Designing a nanobody against the quinol monooxygenase YgiN

The starting design is a nanobody that lies across helices and strands of its target, the quinol monooxygenase YgiN from Propionivibrio. All structures and binding effects here are model predictions, and experiments might show something different.

Target sequence: MIYVLARARVRPGCMPLALDCYRQLVPQVLAAEPGCLAYEPTADLDQGLANQEHAPDEILVVEQWRSLDDFHRHLQMPHCLAFRQQIKPYLSAGITVRILQGRLLPCHFPEESHASG

Starting nanobody: QVQLQESGGGLVQAGGSLRLSCAASGSISKFSELDWDRQAPGKQRELVATILSPDIILYADSVKGRFTISRDNAKNTVYLQMNSLKPEDTAVYYCNAMYVRSFRDVTEYWGQGTQVTVSS

Modelled complex:
Amino acid sequence: MIYVLARARVRPGCMPLALDCYRQLVPQVLAAEPGCLAYEPTADLDQGLANQEHAPDEILVVEQWRSLDDFHRHLQMPHCLAFRQQIKPYLSAGITVRILQGRLLPCHFPEESHASG
Amino acid sequence: QVQLQESGGGLVQAGGSLRLSCAASGSISKFSELDWDRQAPGKQRELVATILSPDIILYADSVKGRFTISRDNAKNTVYLQMNSLKPEDTAVYYCNAMYVRSFRDVTEYWGQGTQVTVSS
Repeated sequence: MIYVLARARVRPGCMPLALDCYRQLVPQVLAAEPGCLAYEPTADLDQGLANQEHAPDEILVVEQWRSLDDFHRHLQMPHCLAFRQQIKPYLSAGITVRILQGRLLPCHFPEESHASG
Repeated sequence: QVQLQESGGGLVQAGGSLRLSCAASGSISKFSELDWDRQAPGKQRELVATILSPDIILYADSVKGRFTISRDNAKNTVYLQMNSLKPEDTAVYYCNAMYVRSFRDVTEYWGQGTQVTVSS
């Protein structure tokens, strides 16, 4: 299981257009890619915290994939190429990614783990 | 700072071929993405071909099977081989590259463009 953060920096005035590109992409990813466990475009929510980082012109997609191979296949899907063509005029820079792995192993609790000893 | 310069454009008859070159002033081996885009008069710029990684190369449907993007790291050059050209391929073609230092530190480079004109 892996996580991906995909950062899209949006040109001034283009946020509604960039979000429309994601609105079209997300259903196609979720419908066609069984290895996708989560695929959610997000934007800044300013709460005024002293340690809060601000990136008001960014869309950050929070993704979860069953495997790295599933993510690599994702990058080659026709709907992803179509998305890249559609969104590129609205971005001020190319999309960057972080590919992340959990460092605390998954905790699995058997359904009948409550046997008192 | 890296500079990109396209060459190889020109006038060609339909069915003909051209090879575009994009020469970089520095090493291209570190670029995370290498693209060719085009813009026809009165149209939005569109992505034509991209190298996302050594193993992932993508093409717009309109050029798939006719165009081939490639790179020569020793010559710091990106190529676009364009075969079976059609009048609708007429556009200014731009080379574009992305250098990623970190998730939040990315630089994008663009060439000045080279005109391709395909006559019927």

Numbering is sequential along each chain, not by an antibody scheme. On the helical side, binder Glu33 forms a salt bridge with target Arg84, and binder Asp35 and Asp37 pair with target Lys88. CDR2 rests Leu52, Ile56 and Leu58 against the helices, while CDR3 reaches over the strands with Met98, Val100, Phe103 and Val106. Each step mutates the parent sequence, meaning the best design so far.

Step 1 makes L52D, and the predicted interaction with the target suffers badly. Binder Leu52 lies against target Arg84. Aspartate might seem a natural partner for arginine, but the variant has no reliable pose, suggesting that nonpolar contact with the arginine's long side chain matters more than an extra charge.

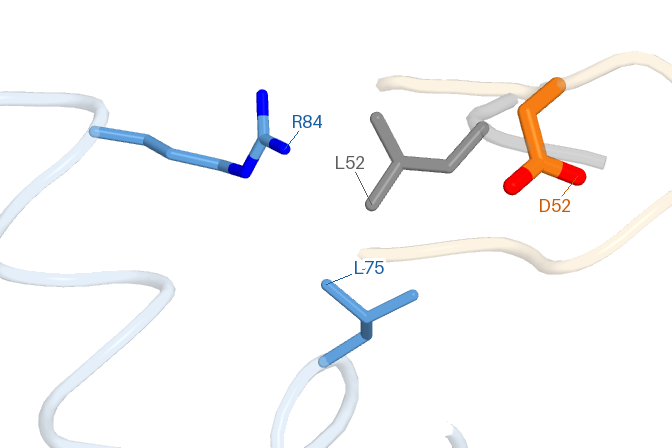
L52D overlaid on the parent's pose near target Leu75 and Arg84, with the old side chain gray, the new one orange and target residues blue. Throughout, dashed lines are the polar contacts of just the one model drawn; only those that persist from model to model count as bonds in the text.

Step 2 changes the binder by I56N. The expected outcome is a steep decline in binding. The isoleucine sits against target Leu75 and Gln76, and with asparagine the nanobody cannot be placed with confidence. A polar amide is probably poor cover for the target's leucine.

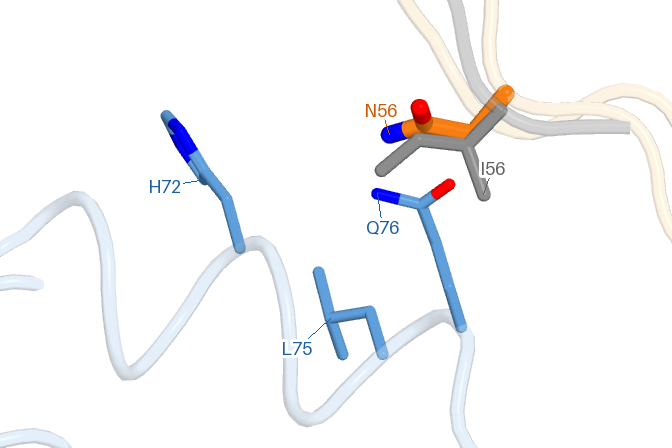
I56N overlaid on the parent's pose, with target His72, Leu75 and Gln76.

In the predictions for step 3, N96V with F103R appears to compromise binding severely. Binder Asn96 only grazes target Lys88, whereas Phe103 nestles among target Leu5, Arg7, Leu60, Thr96, Val97 and Arg98. The variant's pose is uncertain. Placing arginine between target arginines could cause repulsion, though either mutation may contribute.

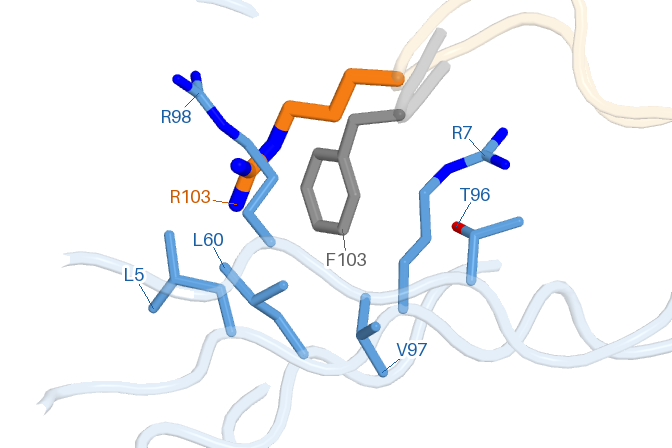
F103R overlaid on the parent's pose, with target Leu5, Arg7, Leu60 and Arg98.

In step 4, K30R with E108S is predicted to strengthen binding. Neither lysine nor arginine at binder position 30 keeps a steady hold on the target. Binder Glu108 lies against target Ala93 and hydrogen bonds to the Gly94 backbone, while serine merely brushes Ser92 and Ala93. Elsewhere, binder Leu47 gains contact with target Lys88. A small neutral residue may suit this uncharged loop better, but the mutations are not tested separately. Both enter the parent sequence.

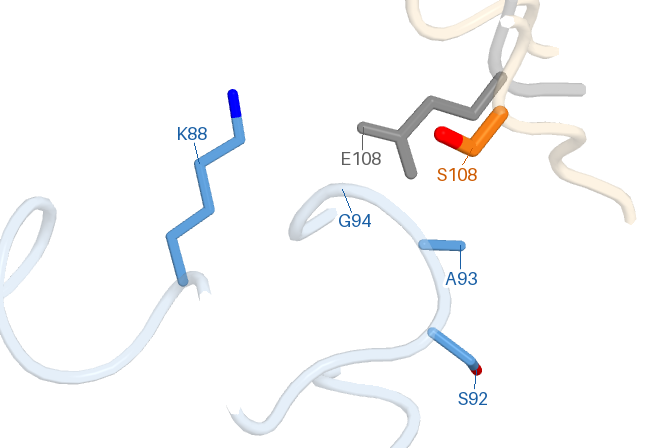
E108S beside target Lys88, Ser92, Ala93 and Gly94.

Modeling of step 5 suggests that D55Y with R104S loosens binding relative to the parent sequence. Binder Asp55 scarcely reaches target Gln76, but Arg104 leans on target Arg7 and forms a salt bridge with Glu53. No dependable pose emerges. Serine cannot supply that charge pair, a plausible cost, although the tyrosine may also matter.

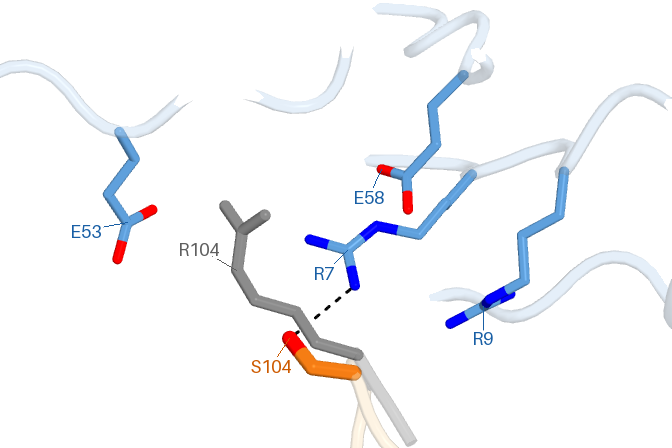
R104S with target Arg7, Arg9, Glu53 and Glu58.

Step 6 makes F103T, and the computed interaction suffers greatly. The phenylalanine ring spreads over the target's strands, including Leu5 and Leu60, and with threonine the placement becomes uncertain. This lone mutation shows that the side chain matters, probably because a small polar group cannot cover so broad a patch.

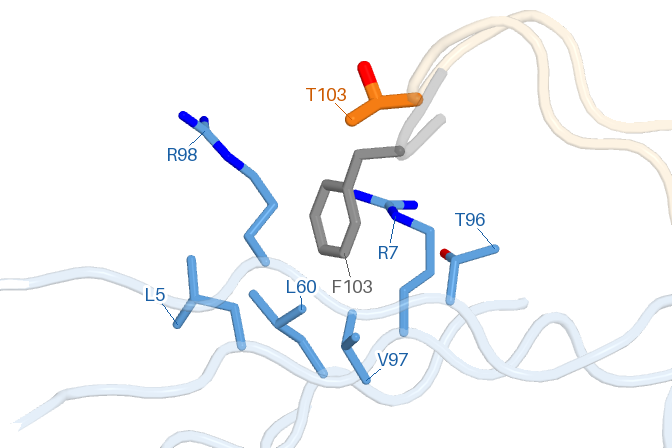
F103T overlaid on the parent's pose, with target Leu5, Arg7, Leu60 and Thr96.

Step 7 introduces L58V and Y59L. The predicted result is a large decline in binding. Binder Leu58 rests on target Leu81, which binder Tyr59 only skims. Valine may be too short to maintain that hydrophobic contact, but with paired mutations and no trustworthy pose, the cause stays open.

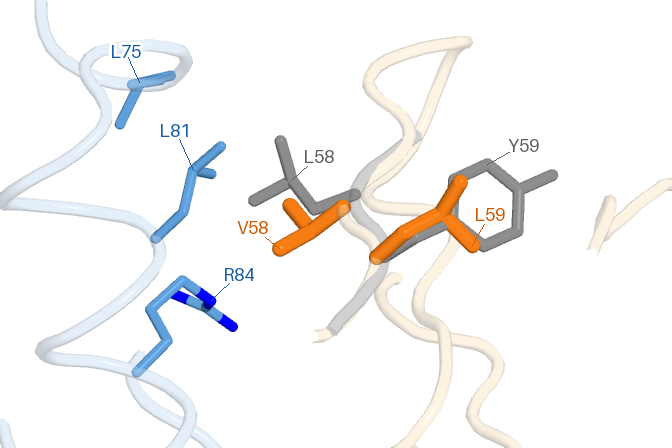
L58V and Y59L near target Leu75, Leu81 and Arg84.

As modeled in step 8, Y59W with F103Y appears to impair binding heavily. Binder Tyr59 has little contact with target Leu81 to lose, while Phe103 is closely surrounded by strand residues. The variant finds no convincing pose. That patch may not accommodate even an added hydroxyl, or the bulky tryptophan may disturb CDR2.

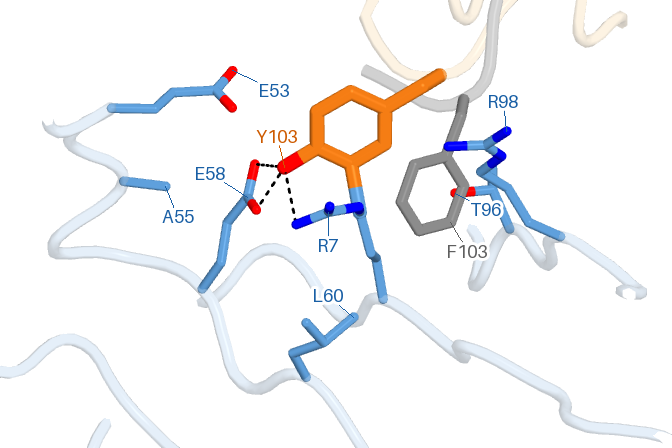
F103Y with target Arg7, Glu53, Leu60, Thr96 and Arg98.

In step 9, N96K is predicted to weaken binding sharply. In the current parent sequence, binder Asn96 hydrogen bonds to target Lys88. Lysine would replace a hydrogen bond acceptor with a like charge, which could explain why the variant cannot be placed reliably.

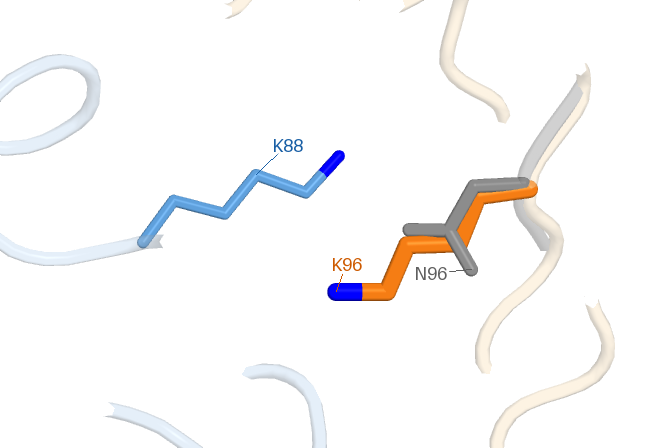
N96K overlaid on the parent's pose beside target Lys88.

For step 10, modeling suggests that L52F with F103I binds far more loosely than the parent sequence. The mutations alter the contact with target Arg84 and the cover over the strands at once, leaving the pose unresolved. Both replacements are hydrophobic, so shape probably matters at one or both sites.

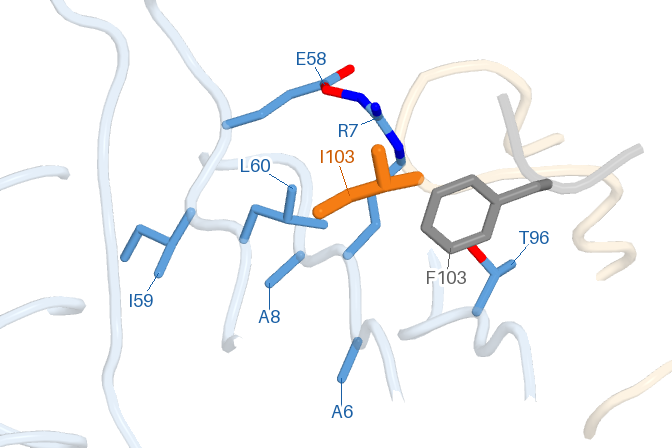
F103I overlaid on the parent's pose, with target Arg7, Glu58, Leu60 and Thr96.

Step 11 makes L52R, and the predicted interaction suffers severely. The leucine against target Arg84 gives way to a like charge, and no clear pose results. Repulsion may contribute, but since aspartate also fares badly here, the likelier common cause is the loss of a well-fitting nonpolar side chain.

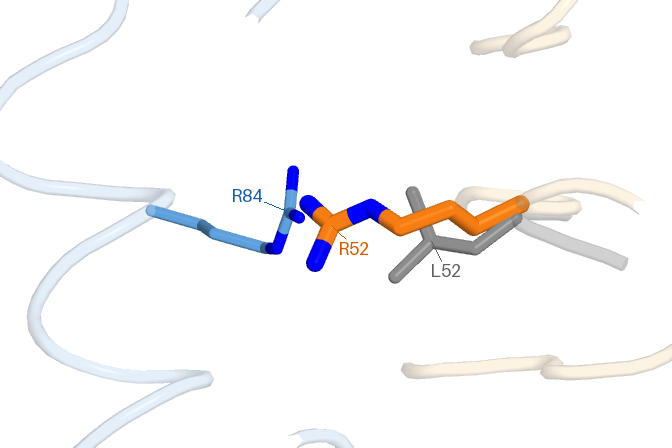
L52R overlaid on the parent's pose beside target Arg84.

Step 12 changes the binder by M98N. The expected outcome is a large improvement in binding. Methionine simply lies against target Gly94, whereas asparagine keeps that contact and adds a hydrogen bond to the glycine's backbone. Binder Val106 and Ser108 also settle onto target Ala93. Glycine leaves its backbone accessible, so a short amide plausibly suits it and lets CDR3 sit closer. M98N is carried forward.

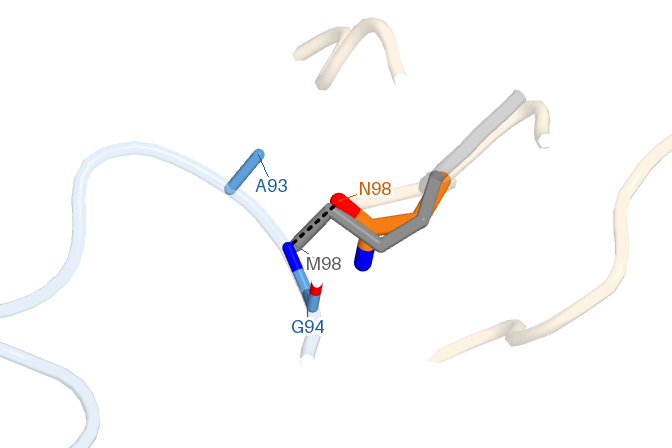
M98N with target Ala93 and Gly94.

In the predictions for step 13, V106A with S108E appears to compromise binding greatly. Alanine keeps the backbone hydrogen bond to target Arg9 but gives up valine's contacts with target Ala93 and Thr96. Glutamate trades serine's contact with Ala93 for a salt bridge to target Arg11. The new charge pair apparently cannot repay the lost close fit, though each mutation's share is unknown.

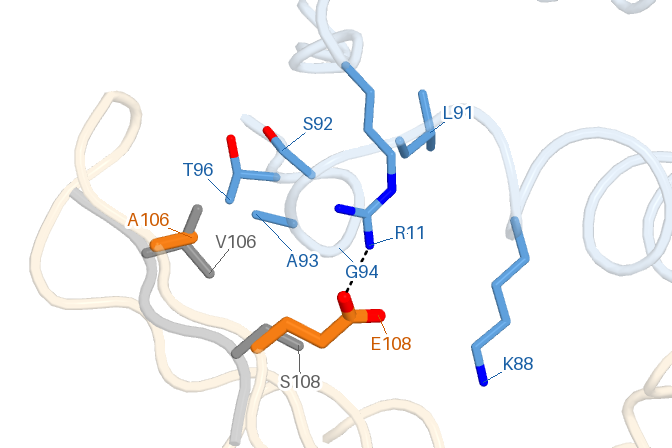
V106A and S108E with target Arg11, Ala93, Gly94 and Thr96.

In step 14, Y59H leaves predicted binding about the same. Histidine, like tyrosine, only brushes target Leu81, as befits a position at the rim of the interface. Binder Leu47 loses its contact with target Lys88 at no evident cost. The parent sequence stays as it is.

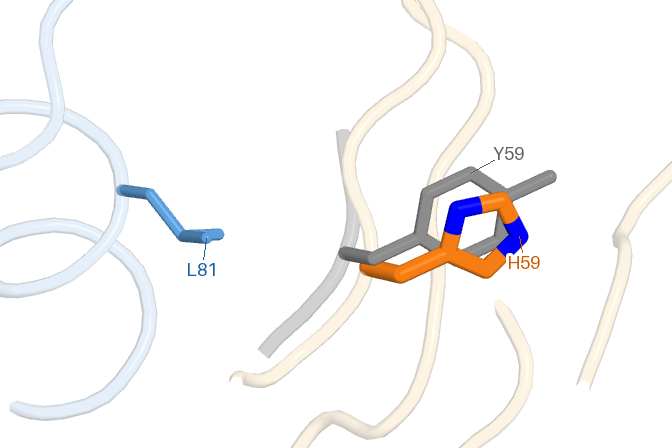
Y59H beside target Leu81.

The modeled complex in step 15 suggests that Y59H with V100A tightens binding relative to the parent sequence. Binder His59 again skims target Leu81, and binder Leu47 again leaves target Lys88. Binder Val100 presses on target Thr96, which alanine hardly reaches. Since Y59H alone is neutral, V100A probably supplies the gain, at least alongside histidine, although the contacts do not explain why. Both mutations are kept.

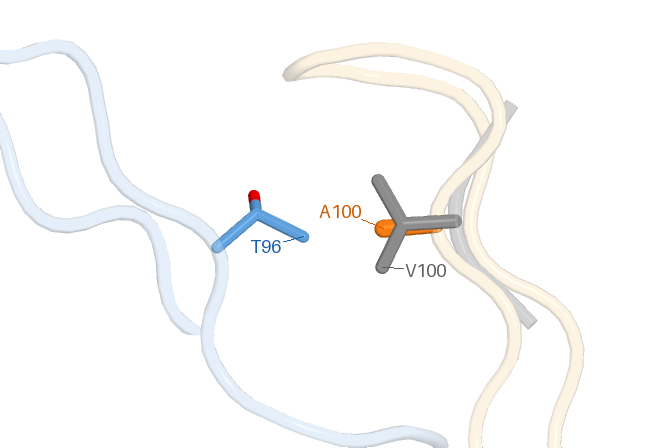
V100A beside target Thr96.

Step 16 makes D35E, and the computed interaction suffers badly. Glutamate retains the salt bridge to target Lys88, yet binder Leu47 loses contact with target Arg84, and binder Ser108 with target Ala93. The extra methylene may push the surfaces out of register, so even a conservative mutation can be costly.

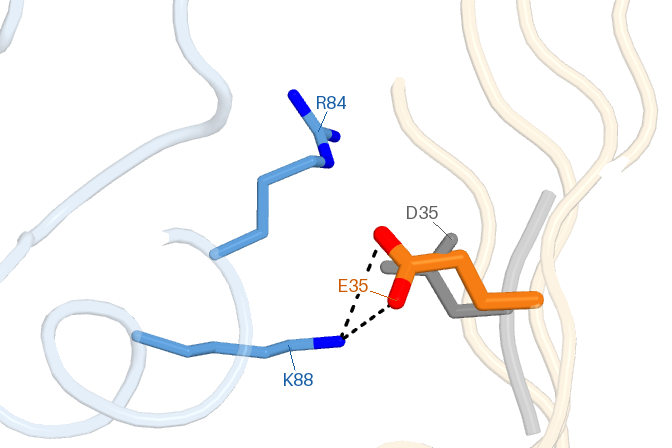
D35E with target Arg84 and Lys88.

Step 17 introduces D35N and D55Y. The predicted outcome is a steep decline in binding. At binder position 35, the salt bridge to target Lys88 dwindles to a glancing contact, while position 55 has no steady partner before or after. Binder Leu47 shifts from target Arg84 to Lys88, binder Asp37 loses its packing against Lys88, and binder Leu58 parts from target Gln76. The missing charge is the likelier cause, but D55Y is never tested alone.

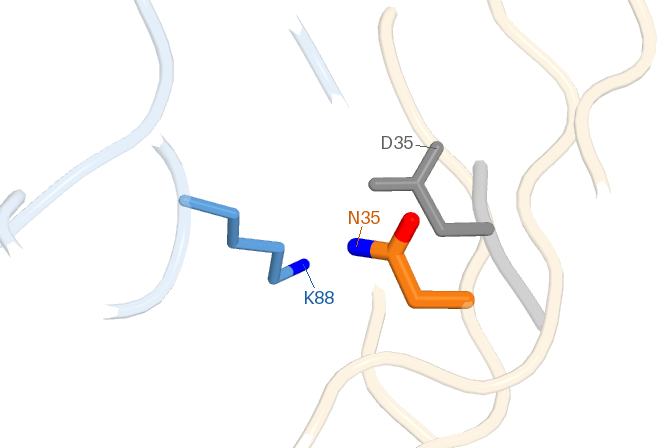
D35N beside target Lys88.

The best design is that of step 15, carrying K30R, Y59H, M98N, V100A and E108S. It is predicted to bind far better than the starting nanobody, and its interface is modeled with confidence.

Final nanobody: QVQLQESGGGLVQAGGSLRLSCAASGSISRFSELDWDRQAPGKQRELVATILSPDIILHADSVKGRFTISRDNAKNTVYLQMNSLKPEDTAVYYCNANYARSFRDVTSYWGQGTQVTVSS

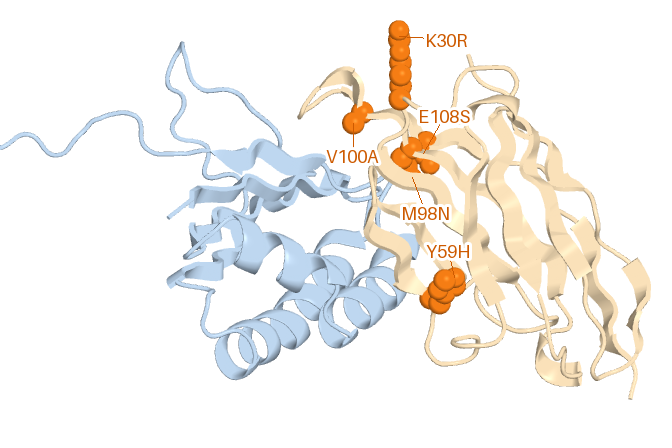
The final complex, with the target pale blue, the binder pale orange and side chains that differ from the start as orange spheres.

Against this target's helices, the predictions favor acidic residues flanked by aliphatic ones. Binder Glu33 meets target Arg84, and binder Asp35, Asp37 and Asn96 gather around target Lys88, with the shorter acid preferred at position 35. Binder Leu52, Ile56 and Leu58 provide the nonpolar contact. Over the strands, the favored binder keeps the ring of Phe103, with Arg104 reaching target Glu53. Around target Ala93, Gly94 and Thr96, it uses compact side chains, above all the hydrogen bonding Asn98, along with Ala100, Val106 and Ser108.

The predictions argue against a charge at binder position 52, a polar amide at 56, lysine at 96 and a longer acid at 35. Every variant that replaces Phe103 or removes the charge of Asp35 is also predicted to bind far worse, though most carry a second mutation.